# Side-chain preferences at a nanobody interface with ribosomal protein bL21

The nanobody examined here covers a surface of strands and adjoining loops on the large ribosomal subunit protein bL21 from the Terrabacteria group. This surface combines a patch of aliphatic side chains with nearby tyrosines, arginines and a stretch of accessible backbone.

Target sequence, which may represent a single domain: MYAVVRSGTRSYRVEEGATITVDRRAGDAGETVILDQVLLFADGVRVRAGTPFVTDAIVTAQIVGHGRGPKIRVFKYKNKTRSRKTRGHRQDETTLRITKIEA

Starting nanobody: EVQLVESGGGLVKPGGSLRLSCAASGFTSTIEFMAWFRQAPGKEREFVSAIDLGGKPIYADSVKGRFTISRDNAKNSLYLQMNSLRAEDTAVYYCAALIEGPDGDWDLYWGQGTLVTVSS

Computed backbone of the complex, before any changes:
């Protein structure tokens, strides 16, 4: 059994118990969040797809924590000024554990 | 980029047969899942059949025993053999594919649809 859910600008294929990393969402670790932008649900017996979202489908998750992506940009200057100003672009992220898929 | 192109639709008498095809292209990663959906005039799009990478099919109850889904993973193509067609099978049939993009973003892609008309 799995669902495809949109969170932010991206979509994720999820199963119950899976962990995914999405664009930063509000909330503290341990809080429950609802992902209701479900594009597809499949349980091995039936398949539902949305146009764009599956009606009454809900994915429940728990916030594991927040962080930033590993992307790093390094500036090198001839005159070592501003080395502390070398910044990578890092996307703020939230790690979710999928606790329940209902459709 | 990603394209799904259906073909094989047409007009057929009740009891007749048609074979639909869907060719998938424009992707660089795994097609996890391919499916047929259909939409009759004035109705919501409904599931017909699906098949995963392992070749395990799923059928809607209304088509079991009459329709056979298959896929050719080497050609990234999906097929639907429709036998014993009924007037209730009249719809636009859509190919759908669940594809993981190069950045790990999953998406469900749809074709343009092919019309099947079952009429006396």
């Amino acid at each position: 059994m799995y669902a495809v859910v949109r969170s932010g600008t991206r979509s994720y294929r999820v199963e119950e118990g899976a962990t995914i990393t999405v664009d930063r969402r509000a909330g503290d670790a341990g809080e429950t969040v609802i992902l209701d932008q479900v594009l597809l649900f499949a349980d091995g017996v039936r398949v539902r797809a949305g146009t764009p979202f599956v009606t009454d489908a809900i994915v429940t998750a728990q916030i594991v924590g927040h962080g930033r992506g590993p992307k790093i940009r390094v500036f090198k200057y001839k005159n070592k000024t501003r080395s502390r100003k070398t910044r990578g672009h890092r996307q703020d992220e939230t790690t979710l554990r999928i606790t329940k898929i209902e459709a | 980029e990603v394209q799904l192109v259906e073909s094989g639709g047409g007009l057929v008498k009740p009891g007749g047969s048609l074979r639909l095809s869907c060719a998938a292209s424009g992707f660089t990663s795994t097609i996890e899942f391919m499916a047929w959906f259909r939409q009759a005039p004035g109705k919501e799009r409904e599931f017909v059949s699906a098949i995963d990478l392992g070749g395990k099919p799923i059928y809607a109850d209304s088509v079991k025993g009459r329709f056979t889904i298959s896929r050719d993973n080497a050609k990234n193509s999906l097929y639907l053999q429709m036998n014993s067609l009924r007037a209730e099978d009249t719809a636009v049939y859509y190919c759908a594919a669940l594809i993981e993009g190069p950045d790990g973003d999953w998406d469900l892609y749809w074709g343009q649809g092919t019309l099947v008309t079952v009429s006396s």

Residues are numbered sequentially along each chain, without an antibody numbering scheme. All structures and outcomes below express how a computational prediction sees the interface, and none is a laboratory measurement.

In the starting model, the binder's CDR3 runs along target residues Arg10 to Arg13, with Asp105 and Trp106 hydrogen bonded to the backbone of target Ser11. Binder Leu98 rests on target Tyr2 and Val4, while binder Phe33, Phe37, Phe47, Leu108 and Trp110 together cover target Leu40, Val47 and Ala49. Each candidate is a mutation of the incumbent, the best design so far, and is compared with it.

## 1. Candidate D105Q

With D105Q in CDR3, computed binding goes down. Binder Asp105 lies against target Arg10 and hydrogen bonds to the backbone of target Ser11. Gln105 touches both residues but lacks the bond, perhaps because its extra methylene carries the polar group past the backbone. The starting design remains the incumbent.

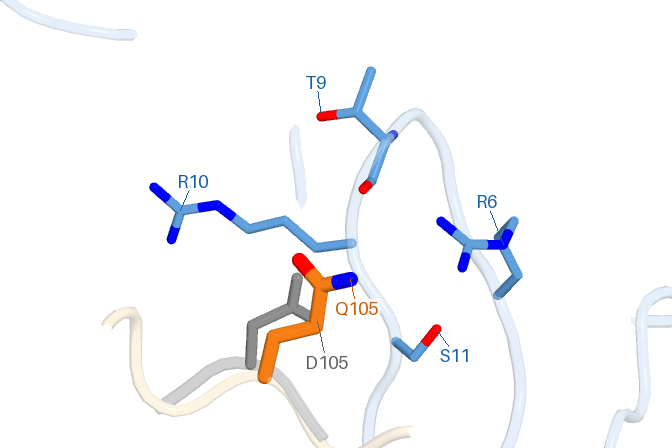
D105Q near target Arg6, Thr9, Arg10 and Ser11, with the old side chain in gray, the new one in orange and target residues in blue. Throughout, dashed lines are the polar contacts of just the one model drawn; the text counts only contacts that most of the models share.

## 2. Candidate I58Q

The CDR2 mutation I58Q underperforms in silico. Binder Ile58 sits against the target loop at Gly44 and Val45, which the polar Gln58 only grazes, and binder Phe33 loses its contact with target Leu40. New polar contacts, including a salt bridge from binder Asp107 to target Arg6, apparently do not make up for the lost packing. Ile58 stays.

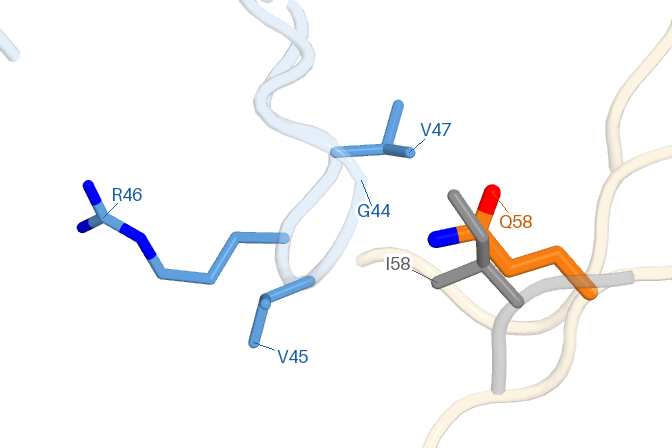
I58Q beside target Gly44, Val45, Arg46 and Val47.

## 3. Candidate D105N

D105N leaves computed binding essentially unchanged. Binder Asn105 gives up the contact with target Arg10 but keeps the hydrogen bond to the backbone of target Ser11. Taken with the glutamine result, this suggests that side-chain length and the hydrogen bond matter more here than negative charge. The incumbent keeps Asp105.

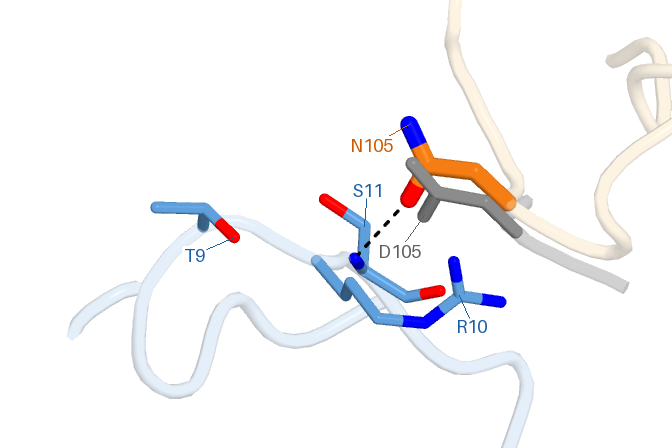
D105N with target Thr9, Arg10 and Ser11.

## 4. Candidate L98F

L98F, in CDR3, is predicted to destabilize the complex severely. Binder Leu98 fits against target Tyr2 and Val4, whereas the Phe98 variant cannot be placed reliably on the target. A rigid ring may be too bulky for this space, although there are no trustworthy contacts to confirm it. Leu98 is retained.

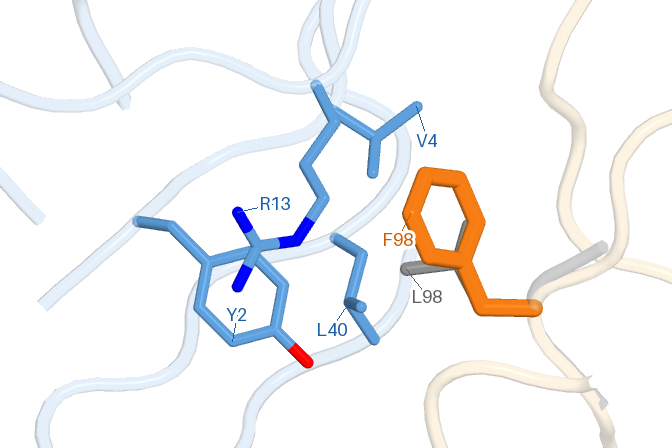
L98F laid onto the earlier design's pose, with target Tyr2, Val4, Arg13 and Leu40.

## 5. Candidate I58E

The modelled interface deteriorates sharply with I58E. The packing of binder Ile58 against target Gly44 and Val45 gives way to a complex of uncertain geometry. A carboxylate is costly to remove from water, which could explain why glutamate fares even worse than the similarly shaped glutamine at this nonpolar contact. The mutation is discarded.

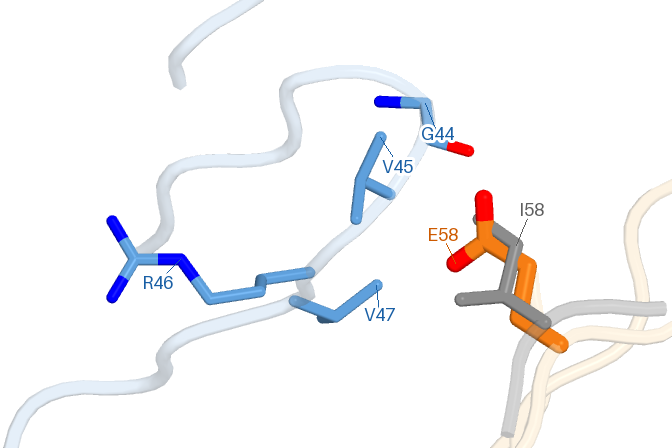
I58E alongside target residues Gly44 to Arg46 and Val47.

## 6. Candidate I58L

I58L performs on a par with the incumbent in silico. Like isoleucine, binder Leu58 lies against target Gly44 and Val45, so the loop seems to accept either branching pattern. Binder Trp106 adds contacts with target Ser11, and binder Asp107 pairs with target Arg6, without a net benefit. Ile58 is kept.

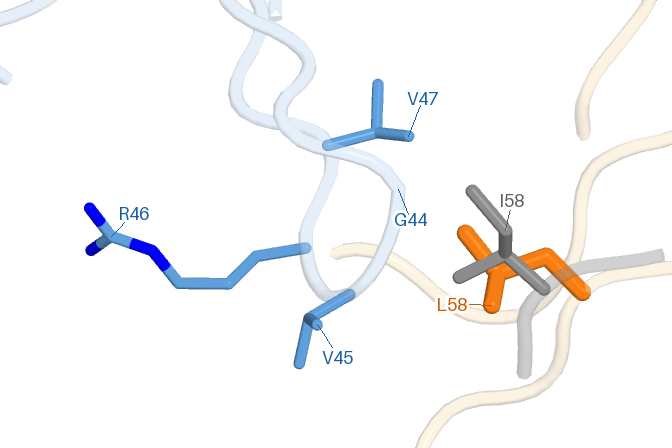
I58L next to target Gly44, Val45, Arg46 and Val47.

## 7. Candidate L53S

The CDR2 mutation L53S is expected to have little effect on affinity. Neither leucine nor serine at binder position 53 makes a persistent contact with the target, which probably explains why a considerable change in size and polarity is tolerated. The incumbent stands.

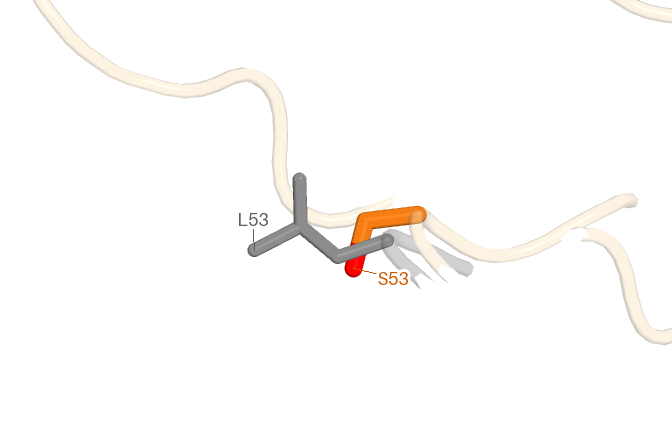
L53S, with no target residue near enough to be drawn.

## 8. Candidate L108F

With L108F in CDR3, computed binding goes down steeply. Binder Leu108 meets target Leu40 in the aliphatic patch, but the Phe108 variant yields no dependable binding geometry. Since both side chains are hydrophobic, the likelier difficulty is the size or flat shape of the ring. Leu108 stays.

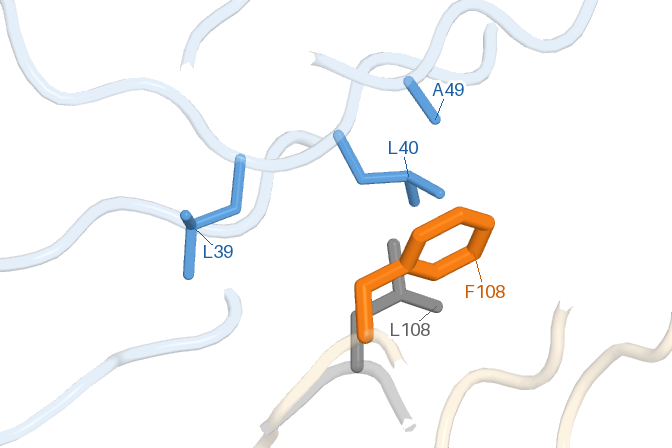
L108F with target Leu39, Leu40 and Ala49.

## 9. Candidate G101F

The CDR3 mutation G101F outperforms the incumbent in silico. Neither Gly101 nor Phe101 of the binder engages the target consistently. Elsewhere, binder Trp106 gains packing against target Ser11 and binder Trp110 against target Thr51, while binder Leu98 loses target Tyr2. Replacing a flexible glycine may restrict the loop's conformation, but the contacts offer no direct explanation. This candidate becomes the incumbent.

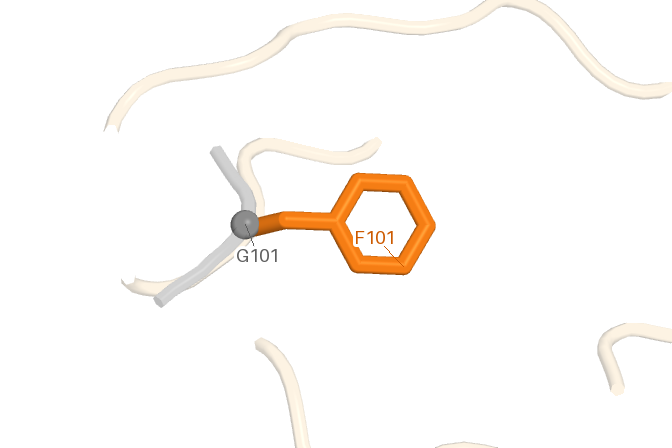
G101F, with no target residue near enough to be drawn.

## 10. Candidate D107S

D107S, also in CDR3, makes no appreciable difference to computed binding. In the incumbent, binder Asp107 forms a salt bridge with target Arg6. Ser107 has no lasting partner, and binder Trp110 loses target Thr51. The salt bridge therefore appears to contribute little, as is common for ion pairs that compete with water. The mutation is not adopted.

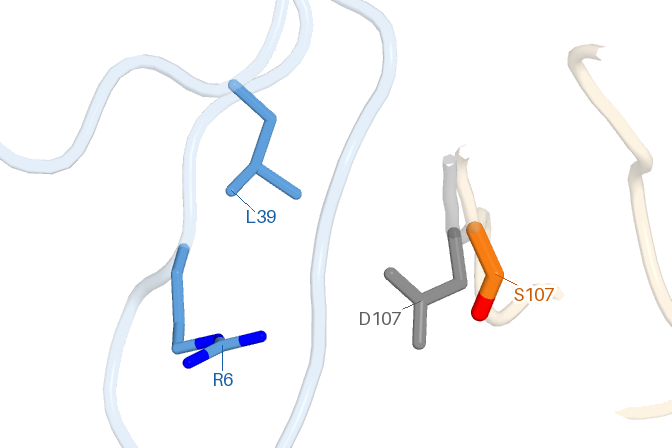
D107S near target Arg6 and Leu39.

## 11. Candidate L108M

L108M is expected to reduce affinity. Binder Met108 still reaches target Leu40, as leucine does, but the contact between binder Trp110 and target Thr51 disappears. Flexible methionine may adapt to the site better than phenylalanine while fitting less snugly than branched leucine. The incumbent keeps Leu108.

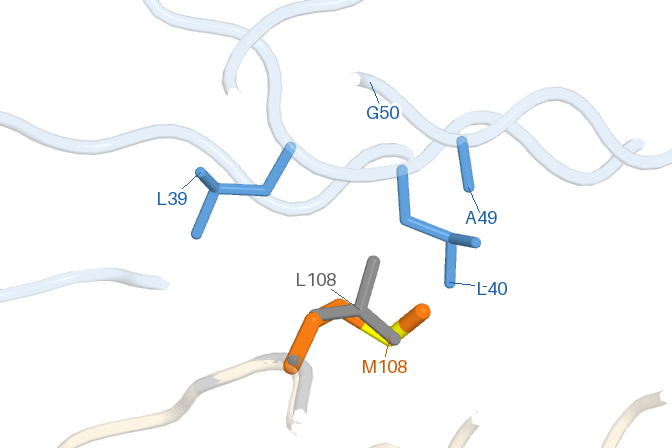
L108M with target Leu39, Leu40, Ala49 and Gly50.

## 12. Candidate D107R

The modelled interface improves with D107R. The salt bridge to target Arg6 is lost, and binder Arg107 finds no regular partner. In the binder framework, Phe37 gains target Val47 and Phe47 gains target Arg46, while Trp110 loses target Thr51. Serine also removes the negative charge but brings no benefit, so the gain may instead reflect an indirect shift in framework packing. D107R is carried forward, making the incumbent G101F+D107R.

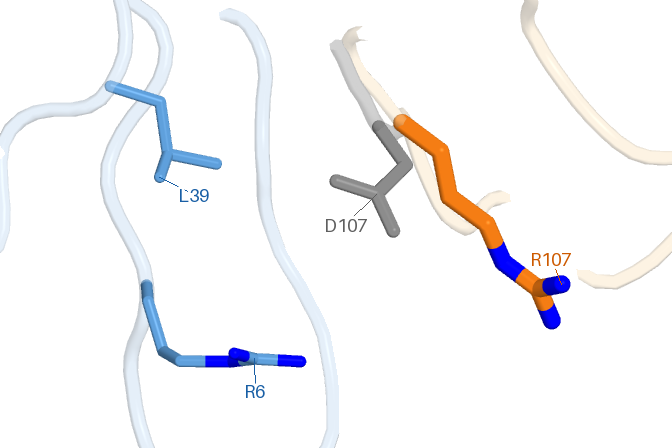
D107R near target Arg6 and Leu39.

## 13. Candidate F33A

Computed binding holds roughly level with F33A in CDR1. Binder Phe33 rests on target Val47 in the incumbent, whereas Ala33 merely brushes target Tyr2. Binder Leu98 regains target Tyr2, binder Ile58 trades target Val45 for Arg46, and binder Arg45 leaves target Thr51. The ring seems dispensable, possibly because these adjustments offset its removal. The incumbent is unchanged.

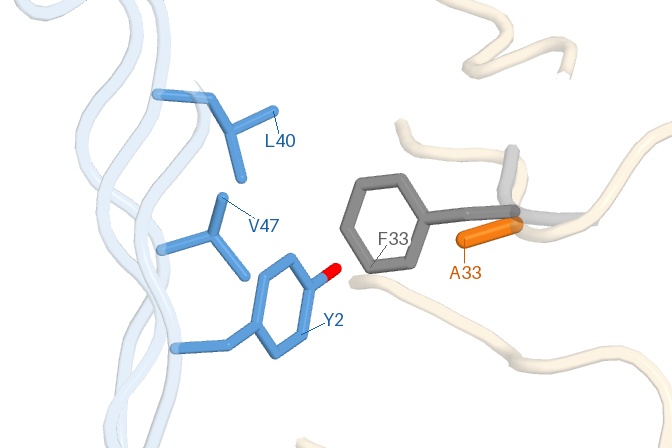
F33A with target Tyr2, Leu40 and Val47.

## 14. Candidate I58Q

On the G101F+D107R background, I58Q roughly matches the incumbent in silico. Binder Gln58 again replaces firm packing on target Gly44 and Val45 with glancing contacts. Binder Phe33 and Phe37 also lose target Val47, and binder Phe47 loses target Arg46. These losses do not explain the neutral outcome, but the contrast with candidate 2 suggests that the cost of glutamine depends on the surrounding sequence. Ile58 remains.

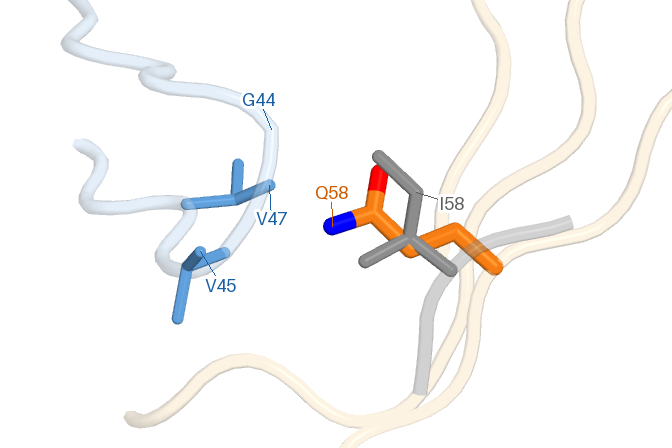
I58Q beside target Gly44, Val45 and Val47.

## 15. Candidate F33L

F33L is predicted to stabilize the complex. Where binder Phe33 contacts only target Val47, Leu33 reaches both Leu40 and Val47. Binder Leu108 shifts from target Leu40 to Ala49, binder Leu98 recovers target Tyr2, and binder Trp110 gains a hydrogen bond to the backbone of target Gly50. Leucine plausibly fills space that alanine leaves empty while letting its neighbours settle better than a ring does. The incumbent becomes F33L+G101F+D107R.

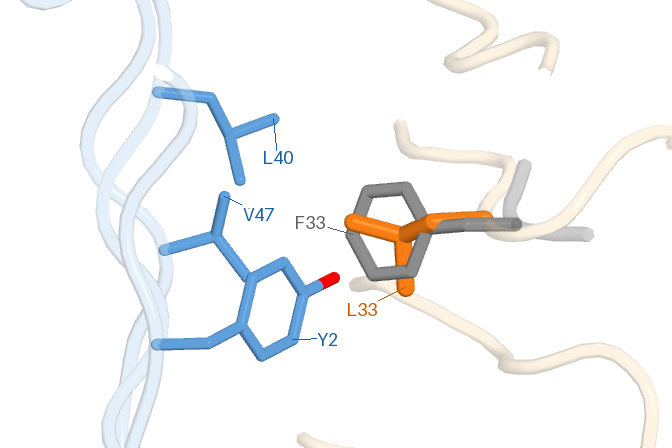
F33L with target Tyr2, Leu40 and Val47.

## 16. Candidate R107G

With R107G, predicted affinity stays about the same. Neither residue at binder position 107 holds a steady contact with the target. Binder Leu98 gains target Leu40, while binder Trp106 loses its backbone hydrogen bond with target Ser11. The arginine side chain thus appears unnecessary in this background, consistent with an indirect origin for its earlier benefit. The incumbent keeps Arg107.

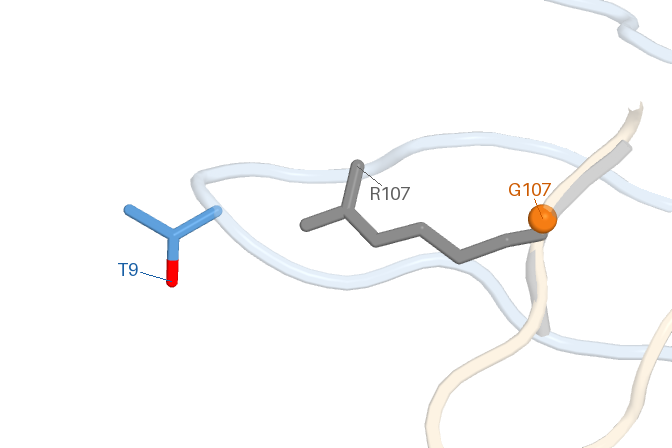
R107G near target Thr9.

## 17. Candidate L98W

L98W underperforms in silico by a wide margin. Binder Leu98 nestles against target Tyr2 and Val4, but with Trp98 the prediction settles on no credible arrangement of the complex. The parallel with phenylalanine supports the inference that this site has too little room for an aromatic ring. Leu98 is retained.

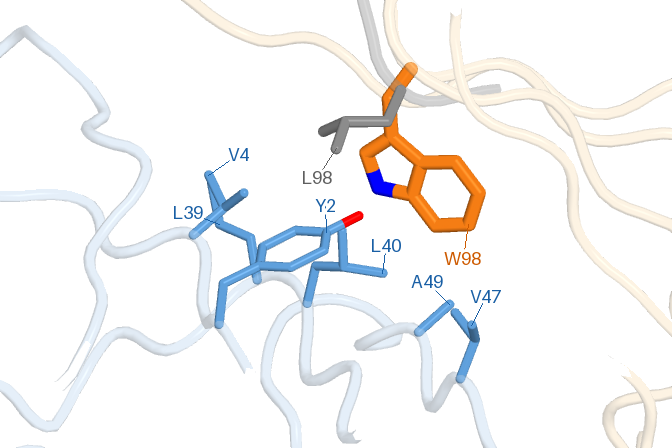
L98W with target Tyr2, Val4, Leu39, Leu40, Val47 and Ala49.

## The final design and what the target favors

The best design overall is F33L+G101F+D107R, which far outperforms the starting nanobody in silico and has a confidently predicted interface.

Final sequence: EVQLVESGGGLVKPGGSLRLSCAASGFTSTIELMAWFRQAPGKEREFVSAIDLGGKPIYADSVKGRFTISRDNAKNSLYLQMNSLRAEDTAVYYCAALIEFPDGDWRLYWGQGTLVTVSS

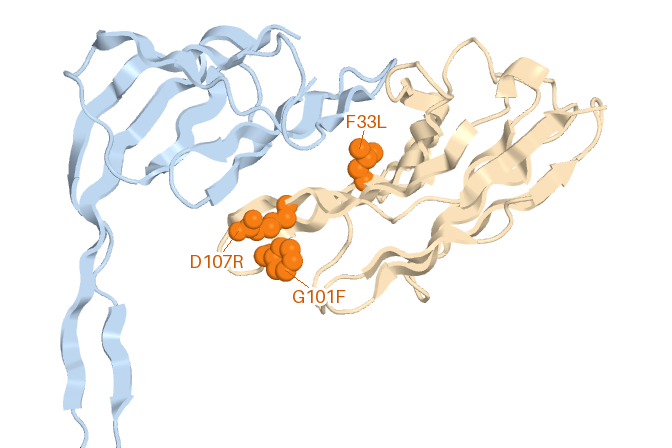
The whole final complex, with the target in pale blue, the binder in pale orange and the side chains of F33L+G101F+D107R as orange spheres.

The predictions favor a binder that covers the target's hydrophobic surface with medium-sized, branched aliphatic side chains. Leucine is the best residue examined at three binder positions: 33, against target Leu40 and Val47; 98, against target Tyr2 and Val4; and 108, which in the final model meets target Leu39 and Ala49. Binder position 58, which ends up against target Gly44 and Arg46, accepts isoleucine or leucine. The binder's framework residues Phe37, Phe47 and Trp110 complete the cover around target Val47 and Ala49, although no mutation tests their contribution.

Along the target strand at Ser11, the predictions favor hydrogen bonding to the backbone. Binder position 105 is best served by a short polar side chain, aspartate or asparagine. Binder Trp106, also untested, pairs with the same backbone and lies against target Tyr12 and Arg13. Phenylalanine at binder position 101 and arginine at 107 each raise computed binding without a steady target contact, though glycine serves about equally well at 107 in the final background, and a salt bridge to target Arg6 appears unnecessary.

The changes the predictions most strongly disfavor are aromatic rings at binder positions 98 and 108 and glutamate at 58. Smaller penalties attach to methionine at 108, glutamine at 105 and, depending on the background, glutamine at 58. In these models, the target rewards a close fit on its aliphatic patch more than added hydrophobic bulk.